The target was a DUF3168 domain-containing protein from Amycolatopsis.

Target sequence: MELLGPFPDAEDFALALLESAGPTALATPEVIAPPLVVIRRTGGSDDAITDIPRIQVDCYGATRRQAADLAEQCRQLVIASPATGFDHVSIDQSWTESAPVFVPYGDPASQRVTATYRLALRRAR

Starting nanobody, numbered sequentially along its chain: QVQLVESGGGSAQPGGSLRLSCAVSGSISGLLSMGWFRQAPGKQRELVARIASRIDFANYADSVKGRFTISRDNGWNTVYLQSNSLKPEDSAVYYCNVSIWRRGRPAPDKYWGQGTQVTVSS

Co-folded model of the target and the binder:
């Protein structure tokens, strides 16, 4: 059996996918300046051909409406992502694992909406 | 390098329309999005509209939804902003923006045009 190279960086792909919704980061900064989308891989599974990461998307807004709108834009991008590609990576399927929901952040001046998605990523030939 | 040149700005009366164009030259390999931002005096630059390159998706500021439409040609050599039902609060310098992903960079490269003035009379 011929071994395939490493799977693409799922967080980099998610950053490229979600960048058109708003400012994105792969780590929560110490000071959050809304609007901001924070992306992190929290797990996932794979086979020899497809990586299926679990991607947590935290959307920060100065108001509940801003946070909710940002989260919905991210959700729309994920839903629209199947059959697209980037830098020799393609996405075969996407799922909403946990729908967007408000999660207290601890700073009353900032609102956070959290969602979790699954992306089926493979190397494009 | 990517070079951006805006055109189509000018003066309009309330309720009028303007069509902004941004000519894009240079390599757009790794293109993520193209868009329009604006900055009025004393305000921070804000998103007006952005169109994704890899997905049928466009994002608009609430203040322009239903009035402005972003579009582009098939080759991504020009991005447009059709600005209808203009209001005095739409007066600003409008900037074209292109976002390019490059491997090994911590964030997408962003390129900006010089800006074009839009003035809507009070």
């Amino acid at each position: 059996m011929e071994l395939l190279g490493p799977f693409p960086d799922a967080e980099d792909f998610a950053l490229a996918l979600l960048e058109s919704a708003g400012p994105t980061a792969l780590a929560t900064p110490e000071v959050i300046a809304p609007p901001l989308v924070v992306i992190r891989r929290t797990g996932g599974s794979d086979d020899a051909i497809t990586d299926i990461p679990r991607i947590q998307v935290d959307c920060y807004g100065a108001t509940r409406r801003q946070a909710a709108d940002l989260a919905e834009q991210c959700r729309q991008l994920v839903i629209a992502s199947p059959a697209t590609g980037f830098d020799h990576v393609s996405i075969d399927q996407s799922w909403t694992e946990s729908a967007p929901v408000f999660v207290p952040y601890g700073d009353p001046a900032s609102q956070r909406v959290t969602a979790t998605y699954r992306l089926a990523l493979r190397r494009a030939r | 390098q990517v070079q951006l040149v805006e055109s189509g700005g000018g003066s309009a009366q309330p309720g009028g329309s303007l069509r902004l164009s941004c000519a894009v030259s240079g390599s757009i390999s790794g293109l993520l999005s193209m868009g329009w931002f604006r900055q009025a005096p004393g305000k921070q630059r804000e998103l007006v509209a952005r169109i994704a390159s890899r997905i049928d998706f466009a994002n608009y500021a609430d203040s322009v939804k239903g009035r402005f439409t972003i579009s582009r040609d098939n080759g991504w050599n020009t991005v447009y902003l059709q600005s209808n039902s203009l209001k005095p609060e739409d007066s600003a310098v409008y900037y074209c923006n292109v976002s390019i992903w490059r491997r090994g960079r911590p964030a997408p490269d962003k390129y900006w045009g010089q800006g074009t003035q839009v003035t809507v009379s009070s």

Every structure and binding outcome here was computed; nothing was measured.

Mutant L32I+K110R was predicted to be an improved binder. In CDR1, Ile32 lay against the target's Ala16 and Glu19, as leucine had. In CDR3, Arg110 kept lysine's salt bridge to Glu19 and also reached the target's Pro23 and Thr24 backbone, although the binder's Ser33 lost its hydrogen bond to Glu19. Arginine's longer reach may have helped, but neither mutation was tested alone. Both were kept.

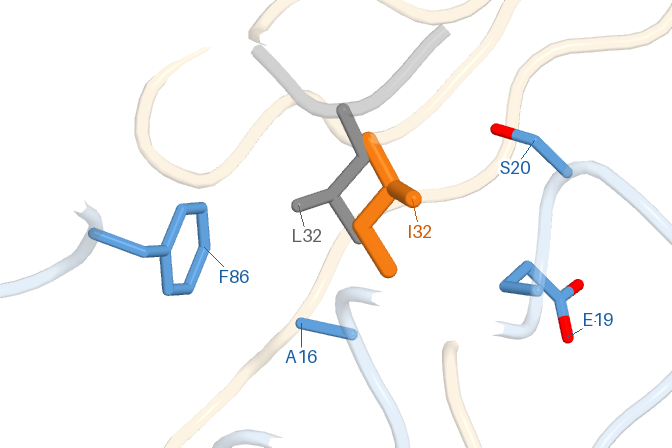
L32I near the target's Ala16, Glu19, Ser20 and Phe86, with the old side chain gray, the new one orange and target residues blue. In every panel, a dashed line is a polar contact in that particular model; the text goes by what most predictions agree on, which may be fewer bonds.

Grafting N59T onto the best design so far greatly loosened its predicted grip. Asn59, in CDR2, had rested against the target's Gln73; with threonine, no reliable pose emerged. A shorter, branched side chain may have fitted poorly there.

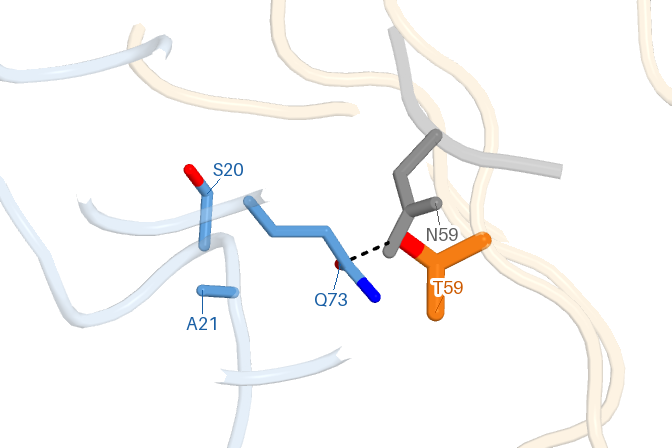
N59T beside the target's Ser20, Ala21 and Gln73.

The computed outcome for S33T was a gain. Ser33, in CDR1, had touched the target's Ser20, whereas threonine touched Glu19 too. Its extra methyl group probably filled space while preserving the hydroxyl. The mutation stayed, despite a lost hydrogen bond from the binder's Arg50 to the Glu19 backbone.

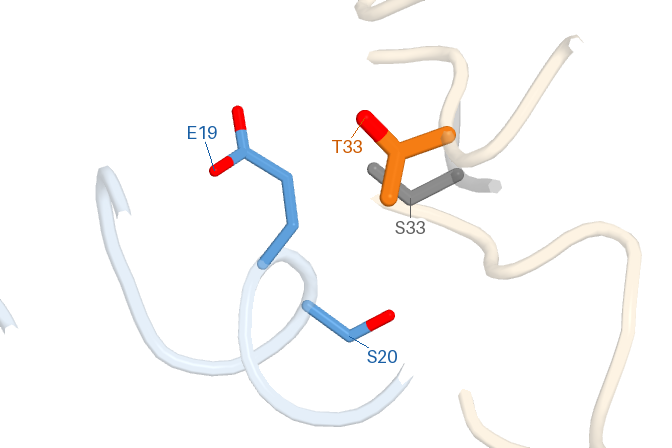
S33T beside the target's Glu19 and Ser20.

Mutant T33Y+F57L behaved as a badly compromised binder in the prediction, with no dependable pose. Thr33 had fitted against the target's Glu19 and Ser20, and Phe57, in CDR2, against Ser20 and Leu77. Tyrosine may have been too bulky, or leucine too small to replace the ring.

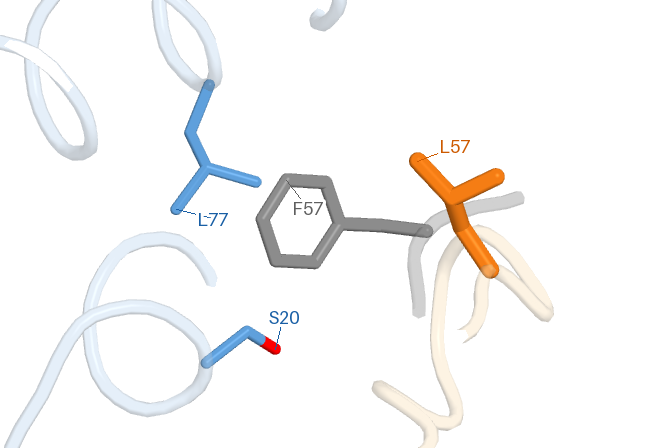
F57L laid onto the earlier design's pose, with the target's Ser20 and Leu77.

Adding R50V+S99K sharply weakened the modelled grip and left the pose uncertain. Arg50, in CDR2, had hydrogen-bonded to the target's backbone at Ser20 and Ala21, and Ser99, in CDR3, to Glu19. Valine's side chain could form no such bonds, and lysine, though opposite in charge to Glu19, may have been too long.

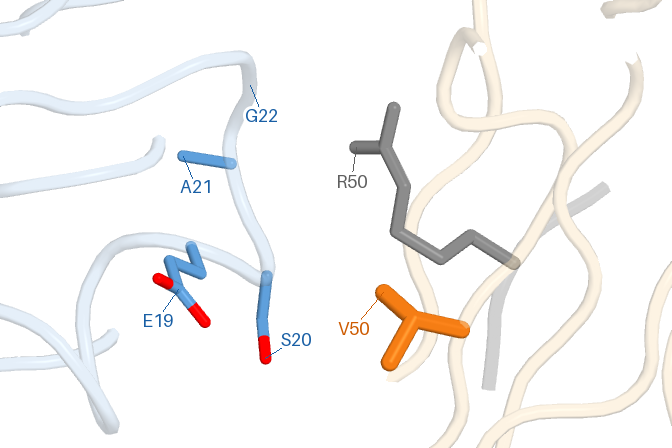
R50V with the target's Glu19, Ser20, Ala21 and Gly22.

For G30E+R102E, the predicted result was a gain over the best design so far. Gly30, in CDR1, had made no lasting contact, but glutamate lay against the target's Phe86 and hydrogen-bonded to the Asp87 backbone. Position 102, in CDR3, had no persistent contact before or after. The binder's Ile32 also reached Phe86, Thr33 bonded to Glu19, and Arg50 moved its backbone bonding to Glu19. The new contacts suggested that Glu30 mattered, though the charge reversal at 102 could have contributed. Both were carried forward.

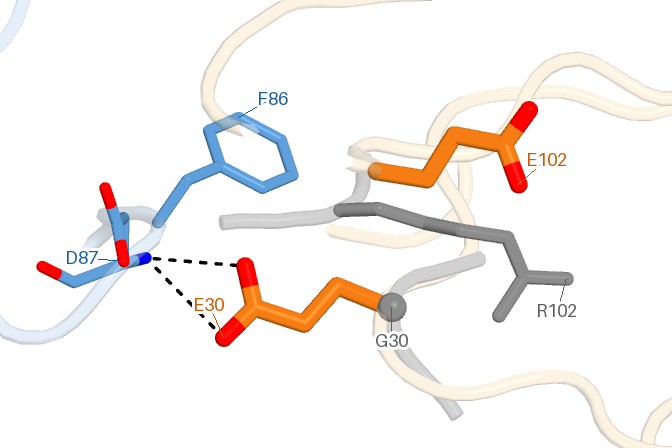
G30E+R102E, with the old binder laid onto the new pose and the target's Phe86 and Asp87.

Mutant R50L+N59G was modelled as a much poorer binder, in a different pose. Leu50 touched the target's Glu19 and Ser20 but lacked arginine's backbone hydrogen bond. Asn59 had by now been bonding to the target's backbone at Ser20 and Ala21, and glycine made no stable contact. Losing these neighbouring anchors plausibly let the binder move.

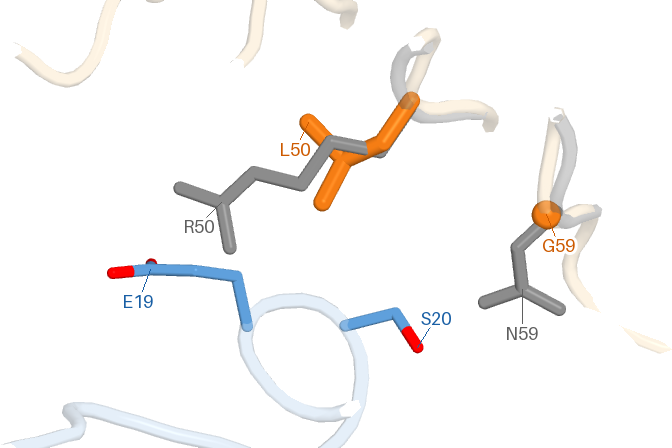
R50L+N59G, with the old binder laid onto the new pose and the target's Glu19 and Ser20.

Introducing N59F+P108K left the predicted grip about unchanged. Phe59 traded asparagine's hydrogen bonds for packing against the target's Ala21 and Gly22. In CDR3, Lys108 leaned on the target's Leu15, which proline had only grazed. The binder's framework also gained contacts, Leu47 with the target's Gly22 and Pro23, and Asp62 with Gln66. These additions seemingly offset the lost bonds, but neither mutation was kept.

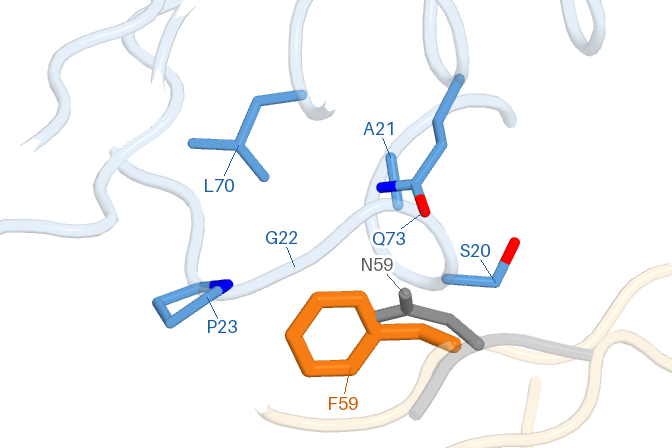
N59F among the target's Ser20, Ala21, Gly22, Pro23, Leu70 and Gln73.

The computed outcome for N59S+G104K was a large loss, without a trustworthy pose. Serine may have been too short to reach the target's Ser20 and Ala21 as asparagine had. Gly104 had only brushed the target's Asp87, but lysine could have restricted the CDR3 backbone.

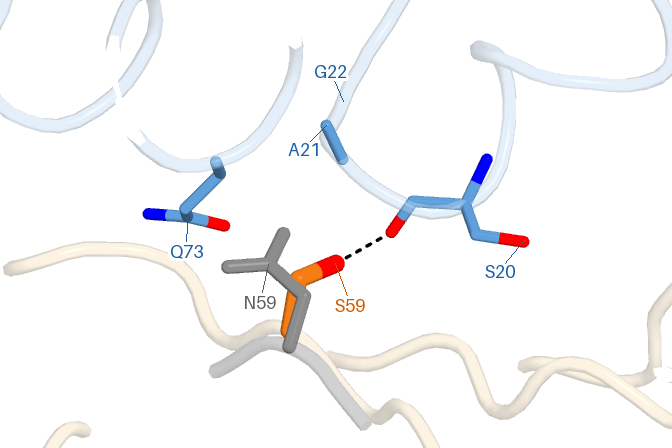
N59S near the target's Ser20, Ala21, Gly22 and Gln73.

Mutant I28T+A107M was predicted to bind about as well as the best design so far. Neither position, in CDR1 and CDR3 respectively, held a lasting target contact before or after, which probably explained the tolerance. The binder's Trp101 lost its contact with the target's Pro8, and Arg105 its salt bridge to Asp12, at no evident cost. The pair was not retained.

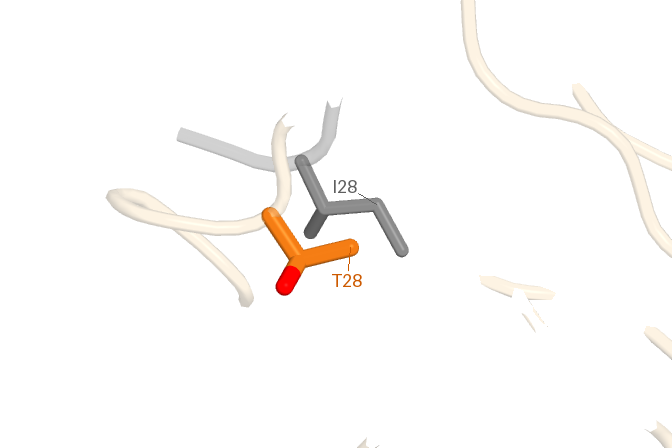
I28T, with no target residue close enough to be drawn.

Grafting on I55P severely loosened the modelled grip. Ile55, in CDR2, had covered the target's Leu77 and Ala80, whereas proline reached only Ala80. The cost likely came from lost hydrophobic packing, proline's constraint on the loop, or both.

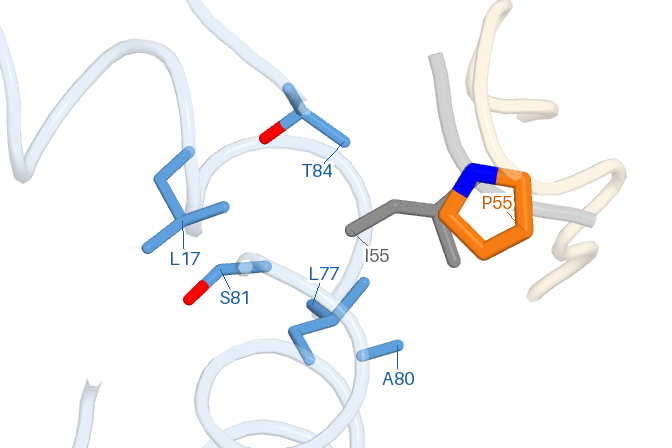
I55P facing the target's Leu17, Leu77, Ala80, Ser81 and Thr84.

For R50I+S99D, the prediction was a heavy loss and a different pose. Ile50 still touched the target's Ser20 but gave up arginine's bond to the Glu19 backbone. Asp99 replaced serine's hydrogen bond to Glu19 with a nearby negative charge, presumably a repulsive one. Either mutation could have been responsible.

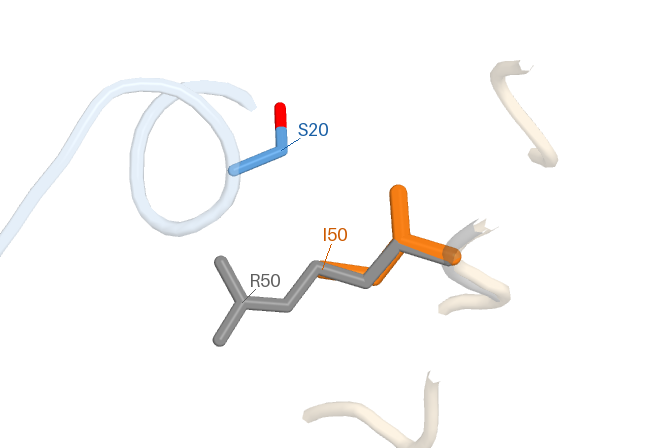
R50I, with the old binder laid onto the new pose and the target's Ser20.

Mutant W101N came out as a far weaker binder in the computation, with no credible pose. In CDR3, Trp101 had spanned the target's Pro8, Asp12, Phe13, Ala16, Phe86 and Asp87. Small, polar asparagine probably could not cover this largely hydrophobic patch between helix and strand.

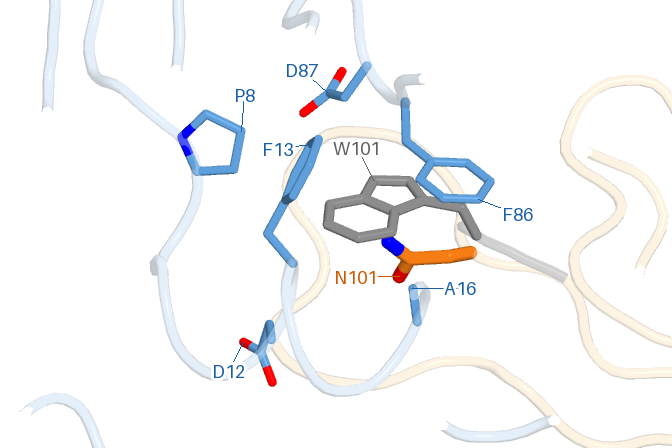
W101N laid onto the earlier design's pose, with the target's Pro8, Asp12, Phe13, Ala16, Phe86 and Asp87.

Adding P106T+P108R greatly weakened the predicted grip and shifted the pose. Pro106, in CDR3, had sat on the target's Asp12, Leu15 and Ala16; threonine kept only Asp12, and the binder's Arg105 lost its hold on that residue. Arg108, like proline, merely skimmed the target's Leu15 and Glu19. Since lysine had been tolerated at 108 in another pair, losing Pro106 seemed the likelier cause.

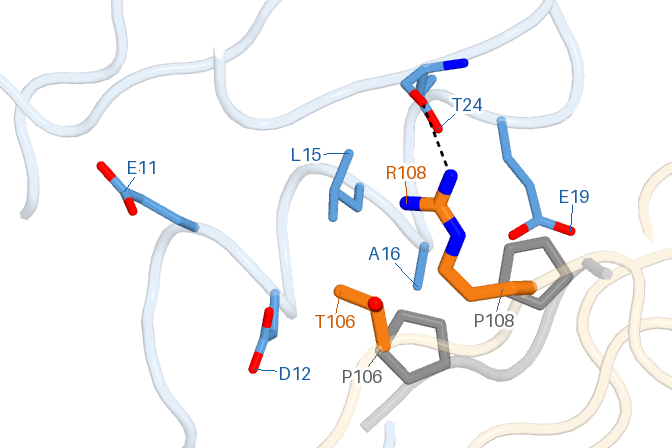
P106T+P108R near the target's Glu11, Asp12, Leu15, Ala16, Glu19 and Thr24.

The modelled outcome for T33I+R105K was a large loss, with a shifted pose. Lacking threonine's hydroxyl, Ile33 lost the hydrogen bond to the target's Glu19 and touched only Ser20. Lys105 kept arginine's charge but not its salt bridge or packing with the target's Asp12. The binder's Glu30 also let go of Asp87, and Ile32 of Phe86. That salt bridge had been lost harmlessly before, hinting at position 33, though the mutations were not separated.

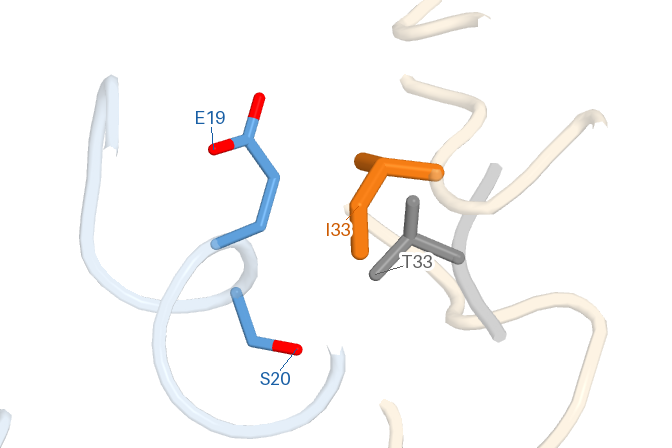
T33I beside the target's Glu19 and Ser20.

The best design overall carried G30E+L32I+S33T+R102E+K110R. It was predicted to bind far better than the starting nanobody, with a confidently modelled interface.

Final sequence: QVQLVESGGGSAQPGGSLRLSCAVSGSISELITMGWFRQAPGKQRELVARIASRIDFANYADSVKGRFTISRDNGWNTVYLQSNSLKPEDSAVYYCNVSIWERGRPAPDRYWGQGTQVTVSS

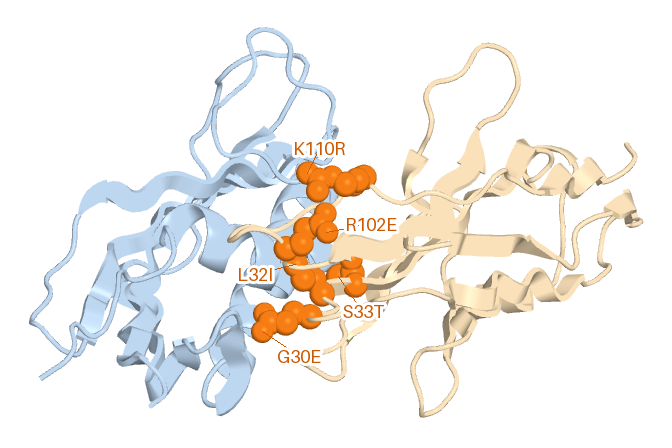
The whole final complex, with the target pale blue, the binder pale orange and side chains that differ from the start as orange spheres.

The predictions favored a binder that combined hydrophobic cover with hydrogen bonds around the target's Glu19 to Ala21. The cover came from a large aromatic at binder position 101 over the target's Phe13, Ala16 and Phe86, from Ile55 and Phe57 against Leu77, and from Ile32 and Pro106 on the helix around Ala16. Around the target's Glu19, they favored small hydroxyl side chains, Thr33 and Ser99, with Arg50 reaching the backbone. The binder's Glu30 extended the interface to the target's Phe86 and Asp87, while Arg105 met Asp12. Binder position 59 suited asparagine, or phenylalanine in one pairing, but smaller residues fared badly.

The predictions argued most directly against N59T, I55P and W101N. On evidence from paired mutations only, they also disfavored aliphatic residues at 50, charge at 99, larger residues at 33, and replacing Phe57 or Pro106.